# Tuning a nanobody against a YfcL family protein

The target was a small YfcL family protein, or possibly one domain of it. Its binding site was mostly helical, combining hydrophobic side chains with acidic ones and stretches of loop.

Target sequence: MLSEYESYLLDKIDSRVEHATDDELFAGGYLQGHITLAIAELEQENNMQLEALRARVEESIKKAIKAGELSPPDQVLVLSTWNDLVNSIN

Starting nanobody: EVQVVESGGGLVQPGGSLRLSCAASGFTSSSIPLYMAWYRQAPGNQHERVAIILRNGRTRYPDSVKGRFTISRDNAKNTGYLQMNSLKSEDTAVYYCARLEHDRELGKRKLYWGQGTQVTVSS

Backbone model:
Amino acid sequence: MLSEYESYLLDKIDSRVEHATDDELFAGGYLQGHITLAIAELEQENNMQLEALRARVEESIKKAIKAGELSPPDQVLVLSTWNDLVNSIN
Amino acid sequence: EVQVVESGGGLVQPGGSLRLSCAASGFTSSSIPLYMAWYRQAPGNQHERVAIILRNGRTRYPDSVKGRFTISRDNAKNTGYLQMNSLKSEDTAVYYCARLEHDRELGKRKLYWGQGTQVTVSS
Repeated sequence: MLSEYESYLLDKIDSRVEHATDDELFAGGYLQGHITLAIAELEQENNMQLEALRARVEESIKKAIKAGELSPPDQVLVLSTWNDLVNSIN
Repeated sequence: EVQVVESGGGLVQPGGSLRLSCAASGFTSSSIPLYMAWYRQAPGNQHERVAIILRNGRTRYPDSVKGRFTISRDNAKNTGYLQMNSLKSEDTAVYYCARLEHDRELGKRKLYWGQGTQVTVSS
């Protein structure tokens, strides 16, 4: 279940690469790390729910923001890109 | 200050091979880029991305070079590579390496480019 979500999300990011702007390449690459981390953590917790993945990735990004990892424009970019990706799962 | 230098270009016959290197230096901390890519530009043309490797190791190529070009990296050496096989005259261009660095401590990102290395495929 989570491996299917991971494959879908990573393939979606990869499909955008050919025509991606520098901003989109950054956001995609940055999100891949958060997605992979979130999935590894959820697998250790035996939690396979999509809503858990959505929440864990958002939580991971918010922690990174509090840690100062992203400029204000990049915070908006990353969060909007994540919302677009995860909402595309339907 | 981060610097990127390409090397390994040269003159080669059609059907030949070359291996390009992309050496990066000047890092203060992490040396694994969010992505590394190779671009090429022939005179009078826009640059074309011919290979990209993402942080997670996934790679992508346009159809024009797929199956002939392979991007790789050695994170311990801060060096990327482009293996170019079955070269054609159409591959003649200046090849540029690019690295996207993200300084998480400063909250800054920057795309670094080298000066390019010439590849000429001619009989």

All structures here were predicted, and every binding outcome was computed from them, not measured. Each mutant was built on and compared with the reference, the best design so far. Numbering is sequential along each chain, not an antibody scheme.

## Y35E

The nanobody's Y35, in CDR1, rested against target L25. Glutamate here was predicted to be very harmful. No reliable binding pose emerged, probably because a charge made a poor partner for leucine.

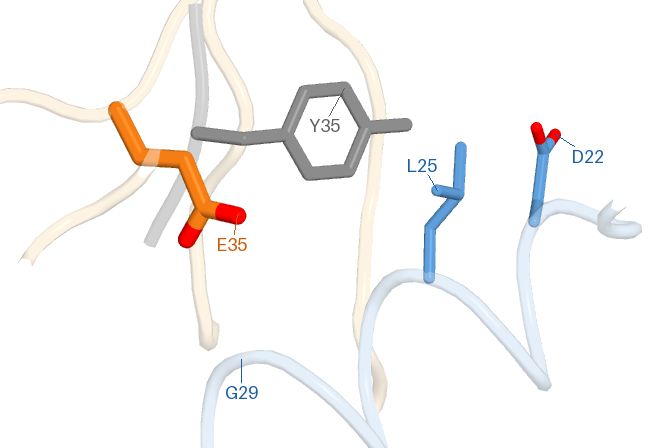
Y35E overlaid on the reference pose, with the old side chain gray, the new one orange and target D22, L25 and G29 blue. These views use one predicted model apiece and draw its polar contacts as dashes; the discussion ignores those that don't recur across predictions.

## H102L

In CDR3, H102 lay against target F26 and Y30 and hydrogen-bonded to the E69 backbone. Leucine left predicted affinity about the same, and the reference stayed. L102 kept both aromatic contacts without the hydrogen bond, while a few contacts shifted elsewhere. Hydrophobic packing may have been enough here.

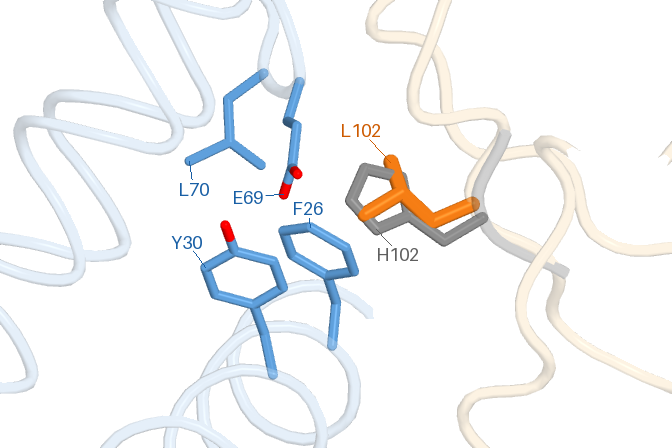
H102L beside target F26, Y30, E69 and L70.

## H102E

Glutamate then replaced the same histidine, next to the target's two rings and E69. Predicted affinity fell sharply. The complex could not be modelled with confidence, and an acid plausibly suited neither the rings nor the nearby negative charge.

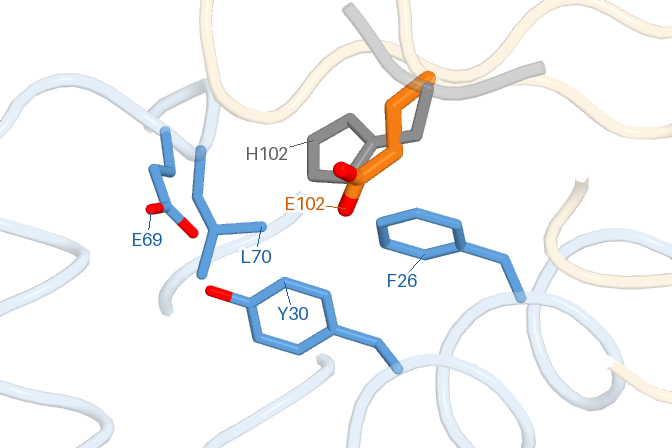
H102E overlaid on the reference pose near target F26, Y30 and E69.

## I52W/R109V

I52 in CDR2 touched target V17 and L25, while R109 in CDR3 lay against target F26 and formed salt bridges with D23 and D74. This mutant was predicted to bind far more weakly, with no dependable pose. Crowding by tryptophan, the loss of arginine's charge, or both could have been responsible.

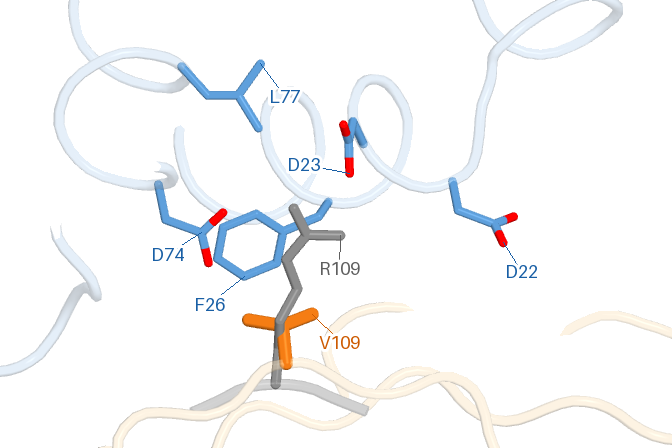
R109V overlaid on the reference pose near target D23, F26 and D74.

## R58Y

R58 in CDR2 touched target L10 and paired with the acids D11 and D14. Tyrosine was predicted to weaken binding greatly. The nanobody's placement became uncertain, likely because a neutral ring could not replace those salt bridges.

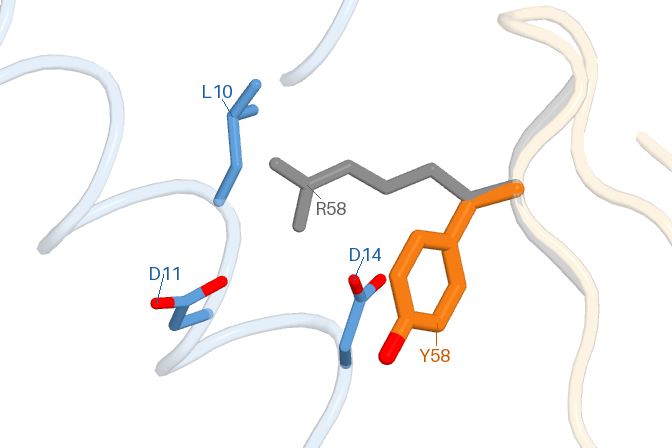
R58Y overlaid on the reference pose near target L10, D11 and D14.

## R104L/K108R

In CDR3, R104 formed a salt bridge with target E69, whereas K108 had no consistent partner. Predicted affinity increased, and this mutant became the reference.

L104 still leaned on target E69, now without charge pairing. Elsewhere, nanobody L54 gained contact with target V17, and nanobody L34 lost target G29. The salt bridge seemed dispensable, but the contacts did not reveal which mutation helped or why.

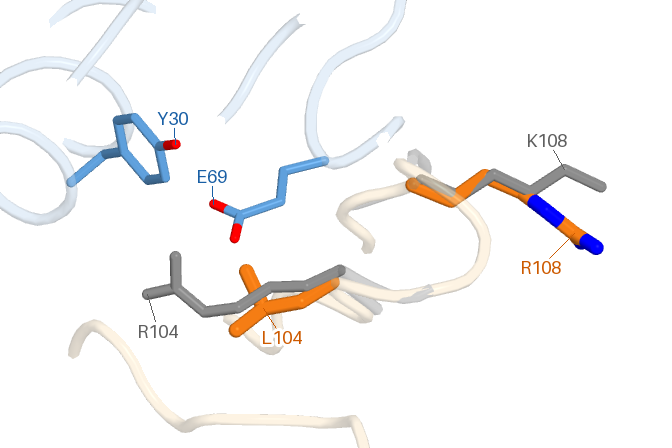
R104L/K108R with target Y30 and E69.

## H102T

H102 still met target F26, Y30 and the E69 backbone in the new reference. Threonine was predicted to be strongly harmful. It gave no trustworthy pose, perhaps because its short, branched side chain could not reach the rings as leucine had.

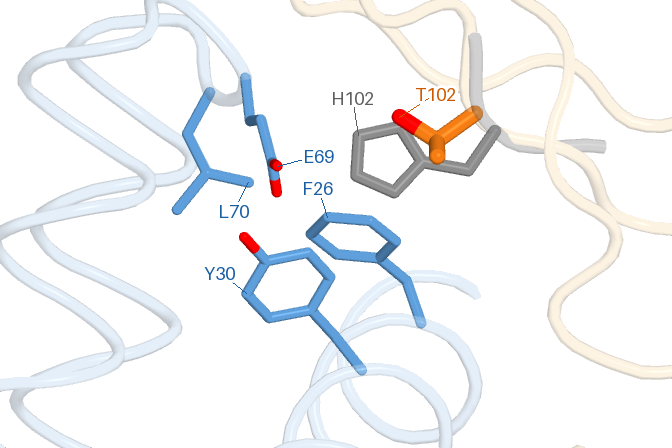
H102T beside target F26, Y30, E69 and L70.

## L34I/H102Y/E105Y

L34 in CDR1 shared target F26 with the nanobody's H102, and E105 in CDR3 just grazed target G68. Changing all three caused a large decrease in predicted affinity and left the binding mode unresolved. Tyrosine may have been too bulky at 102, though either accompanying mutation could also have mattered.

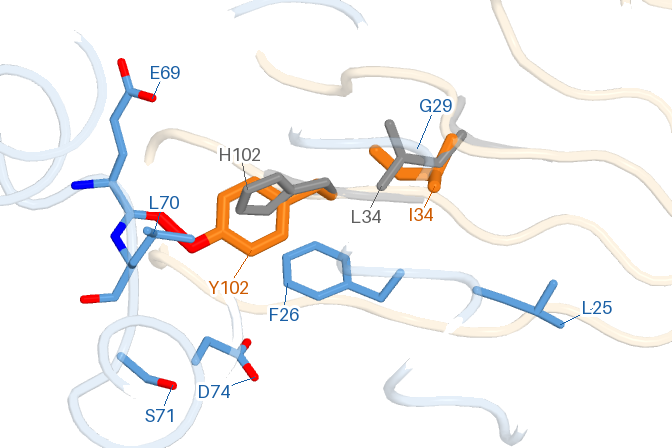
H102Y and L34I with target residues including L25, F26, G29 and E69.

## R58K/H102K

Lysines replaced R58, which bridged target D11 and D14, and H102, beside target F26 and Y30. The pair was predicted to weaken binding severely, and no convincing complex formed. Since K58 preserved the positive charge, a charged group against the rings was the likelier problem, although neither mutation was tested alone.

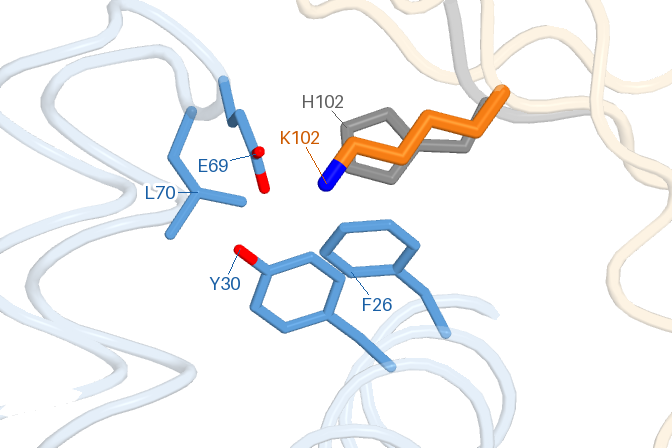
H102K overlaid on the reference pose near target F26, Y30 and E69.

## R58K/D103E/L111I

Along with R58, the partner of target D11 and D14, this mutant changed two CDR3 residues: D103, which brushed target E69, and L111, which brushed target D22. It was predicted to bind more weakly and was not kept.

K58 retained both salt bridges, I111 settled against target D22, and E103 had no lasting contact. These small differences did not explain the decline.

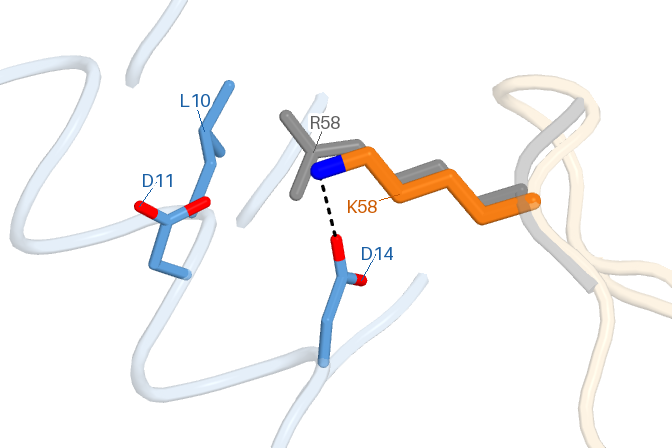
R58K beside target L10, D11 and D14.

## I52T/R60N/R109H

I52 touched target V17 and L25. R60, also in CDR2, met target V17 and hydrogen-bonded to the D14 backbone, while R109 paired with target D23 and D74. Together the mutations were predicted to be very harmful, leaving no reliable pose. Giving up hydrophobic surface and two positive charges at once was probably too costly at this acidic site.

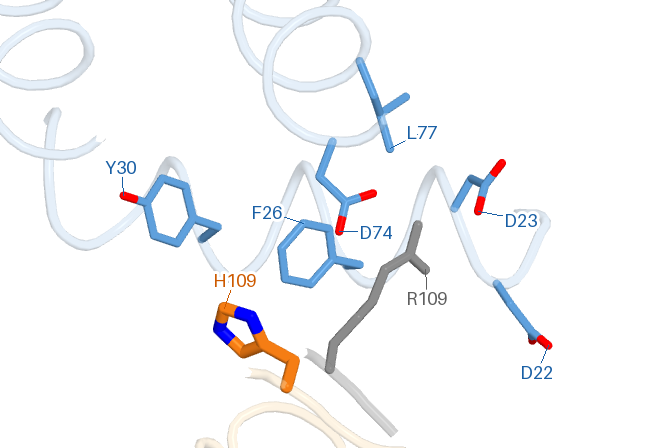
R109H overlaid on the reference pose near target D23, F26 and D74.

## G107Y

The backbone of G107 in CDR3 hydrogen-bonded to that of target S71. With tyrosine, predicted affinity dropped steeply. The pose became uncertain, suggesting that the close approach of the two loops relied on glycine's small size or flexibility.

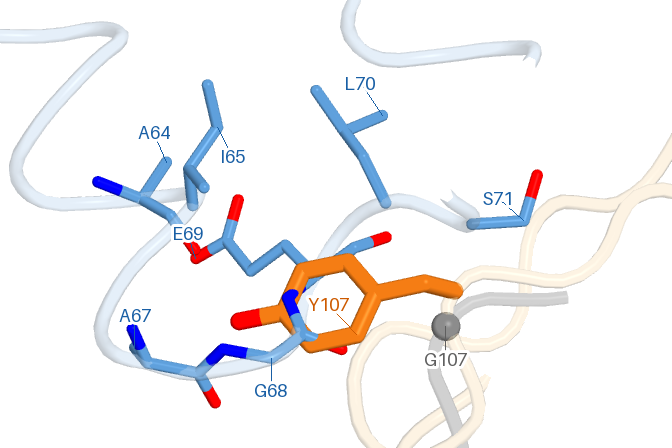
G107Y overlaid on the reference pose near target G68, E69, L70 and S71.

## S29F/L54W/R58K

S29 in CDR1 had no regular contact, L54 in CDR2 touched target V17, and R58 paired with target D11 and D14. The combination was predicted to strengthen binding and became the reference.

W54 spread across target V17, L25, G29 and Q32 and hydrogen-bonded to D14. K58 kept the salt bridge to target D11, F29 found no stable partner, and framework R49 added contacts with target A20 and L25. Tryptophan, with its broad ring and hydrogen-bond donor, was the most plausible contributor, but its effect was not isolated.

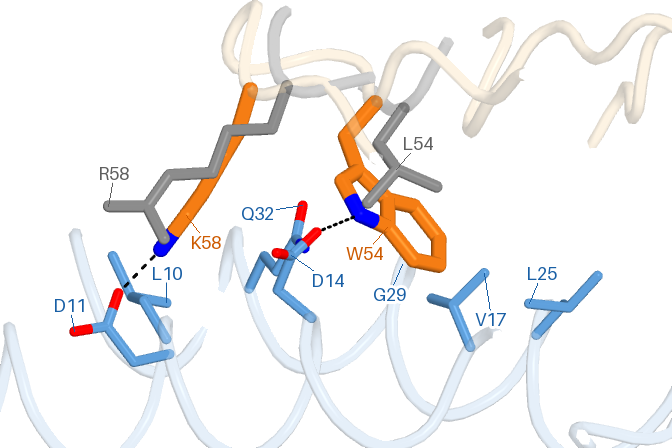
L54W and R58K with target residues including D11, D14, V17, L25 and Q32.

## W54L/T59A

This mutant returned W54, which spanned target D14, V17, L25, G29 and Q32, to leucine and also changed T59, a CDR2 residue without a steady partner. It was predicted to bind much more weakly. L54 reached only target V17, supporting the case for tryptophan, although an indirect effect of T59A could not be excluded.

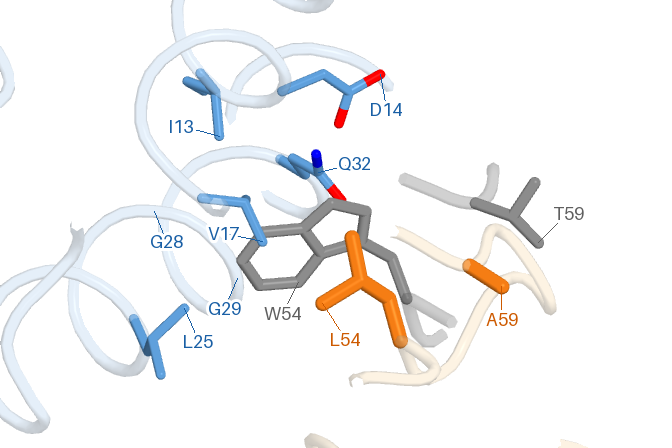
W54L/T59A with target residues including D14, V17, L25 and Q32.

## R109K

R109 still lay against target F26 and bridged D23 and D74. Swapping it for lysine greatly decreased predicted affinity, and no dependable pose remained. Charge alone was apparently insufficient. Arginine's longer reach and flat guanidinium group may have let it engage both acids and the ring together.

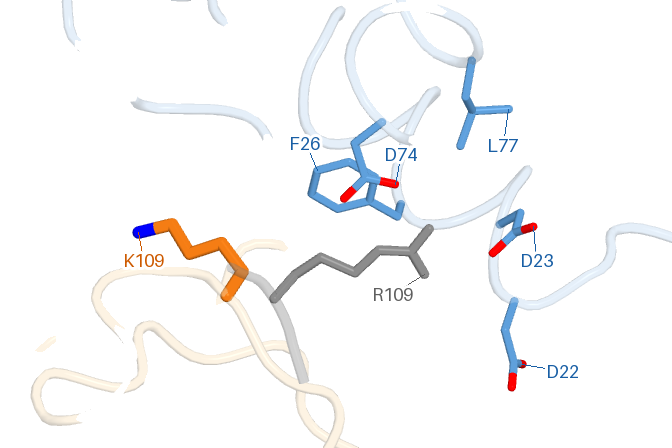
R109K overlaid on the reference pose near target D23, F26 and D74.

## R60I

In this reference, R60 rested against target D14, S15 and V17 without forming a salt bridge. Isoleucine was predicted to be helpful and was carried forward. I60 kept contact with target D14 and V17, so a compact hydrophobic side chain may have done the same packing job more economically than a flexible, charged one.

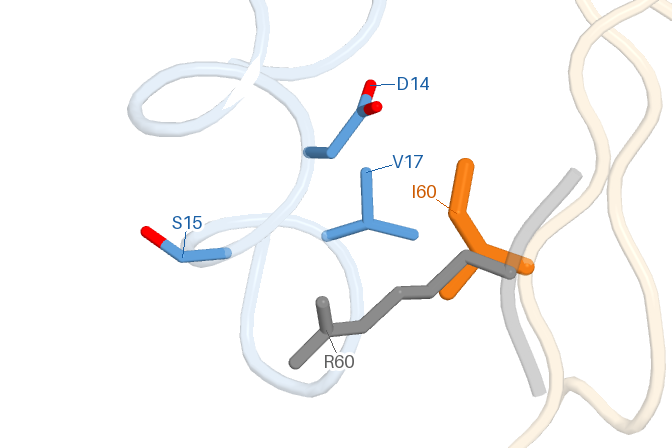
R60I beside target D14, S15 and V17.

## S29F/L54W/R58K/R60I/R104L/K108R

The best design carried these six mutations. It had a confidently modelled interface and was predicted to bind far more tightly than the starting nanobody.

Final sequence: EVQVVESGGGLVQPGGSLRLSCAASGFTFSSIPLYMAWYRQAPGNQHERVAIIWRNGKTIYPDSVKGRFTISRDNAKNTGYLQMNSLKSEDTAVYYCARLEHDLELGRRKLYWGQGTQVTVSS

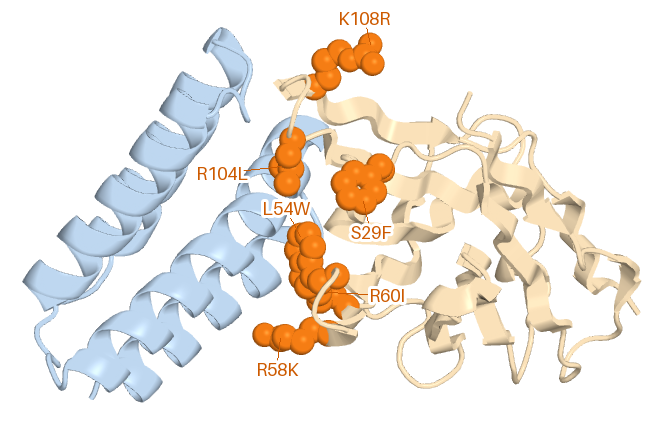
The final complex, with the target pale blue, the nanobody pale orange and side chains that differ from the start as orange spheres.

## What this target wants

The predictions favored hydrophobic cover over target V17 and L25, supplied by the nanobody's Y35, I52, W54 and I60, with tryptophan adding a hydrogen bond to target D14. Target F26 and Y30 formed a neighboring patch, covered by nanobody L34, L100 and H102. Histidine or leucine suited position 102.

Against the target's acids, the models preferred arginine specifically at nanobody position 109, facing target D23 and D74. Position 58, facing target D11 and D14, appeared to need a positive charge, with lysine serving in the best design. Positions 60 and 104 did well with hydrophobic residues, and glycine at 107 allowed backbone pairing with the target's loop.

The predictions argued against glutamate at nanobody positions 35 or 102, threonine at 102, tyrosine at 58 or 107, and even a conservative lysine at 109. Shrinking W54 also looked unfavorable, though that was only tested alongside another mutation.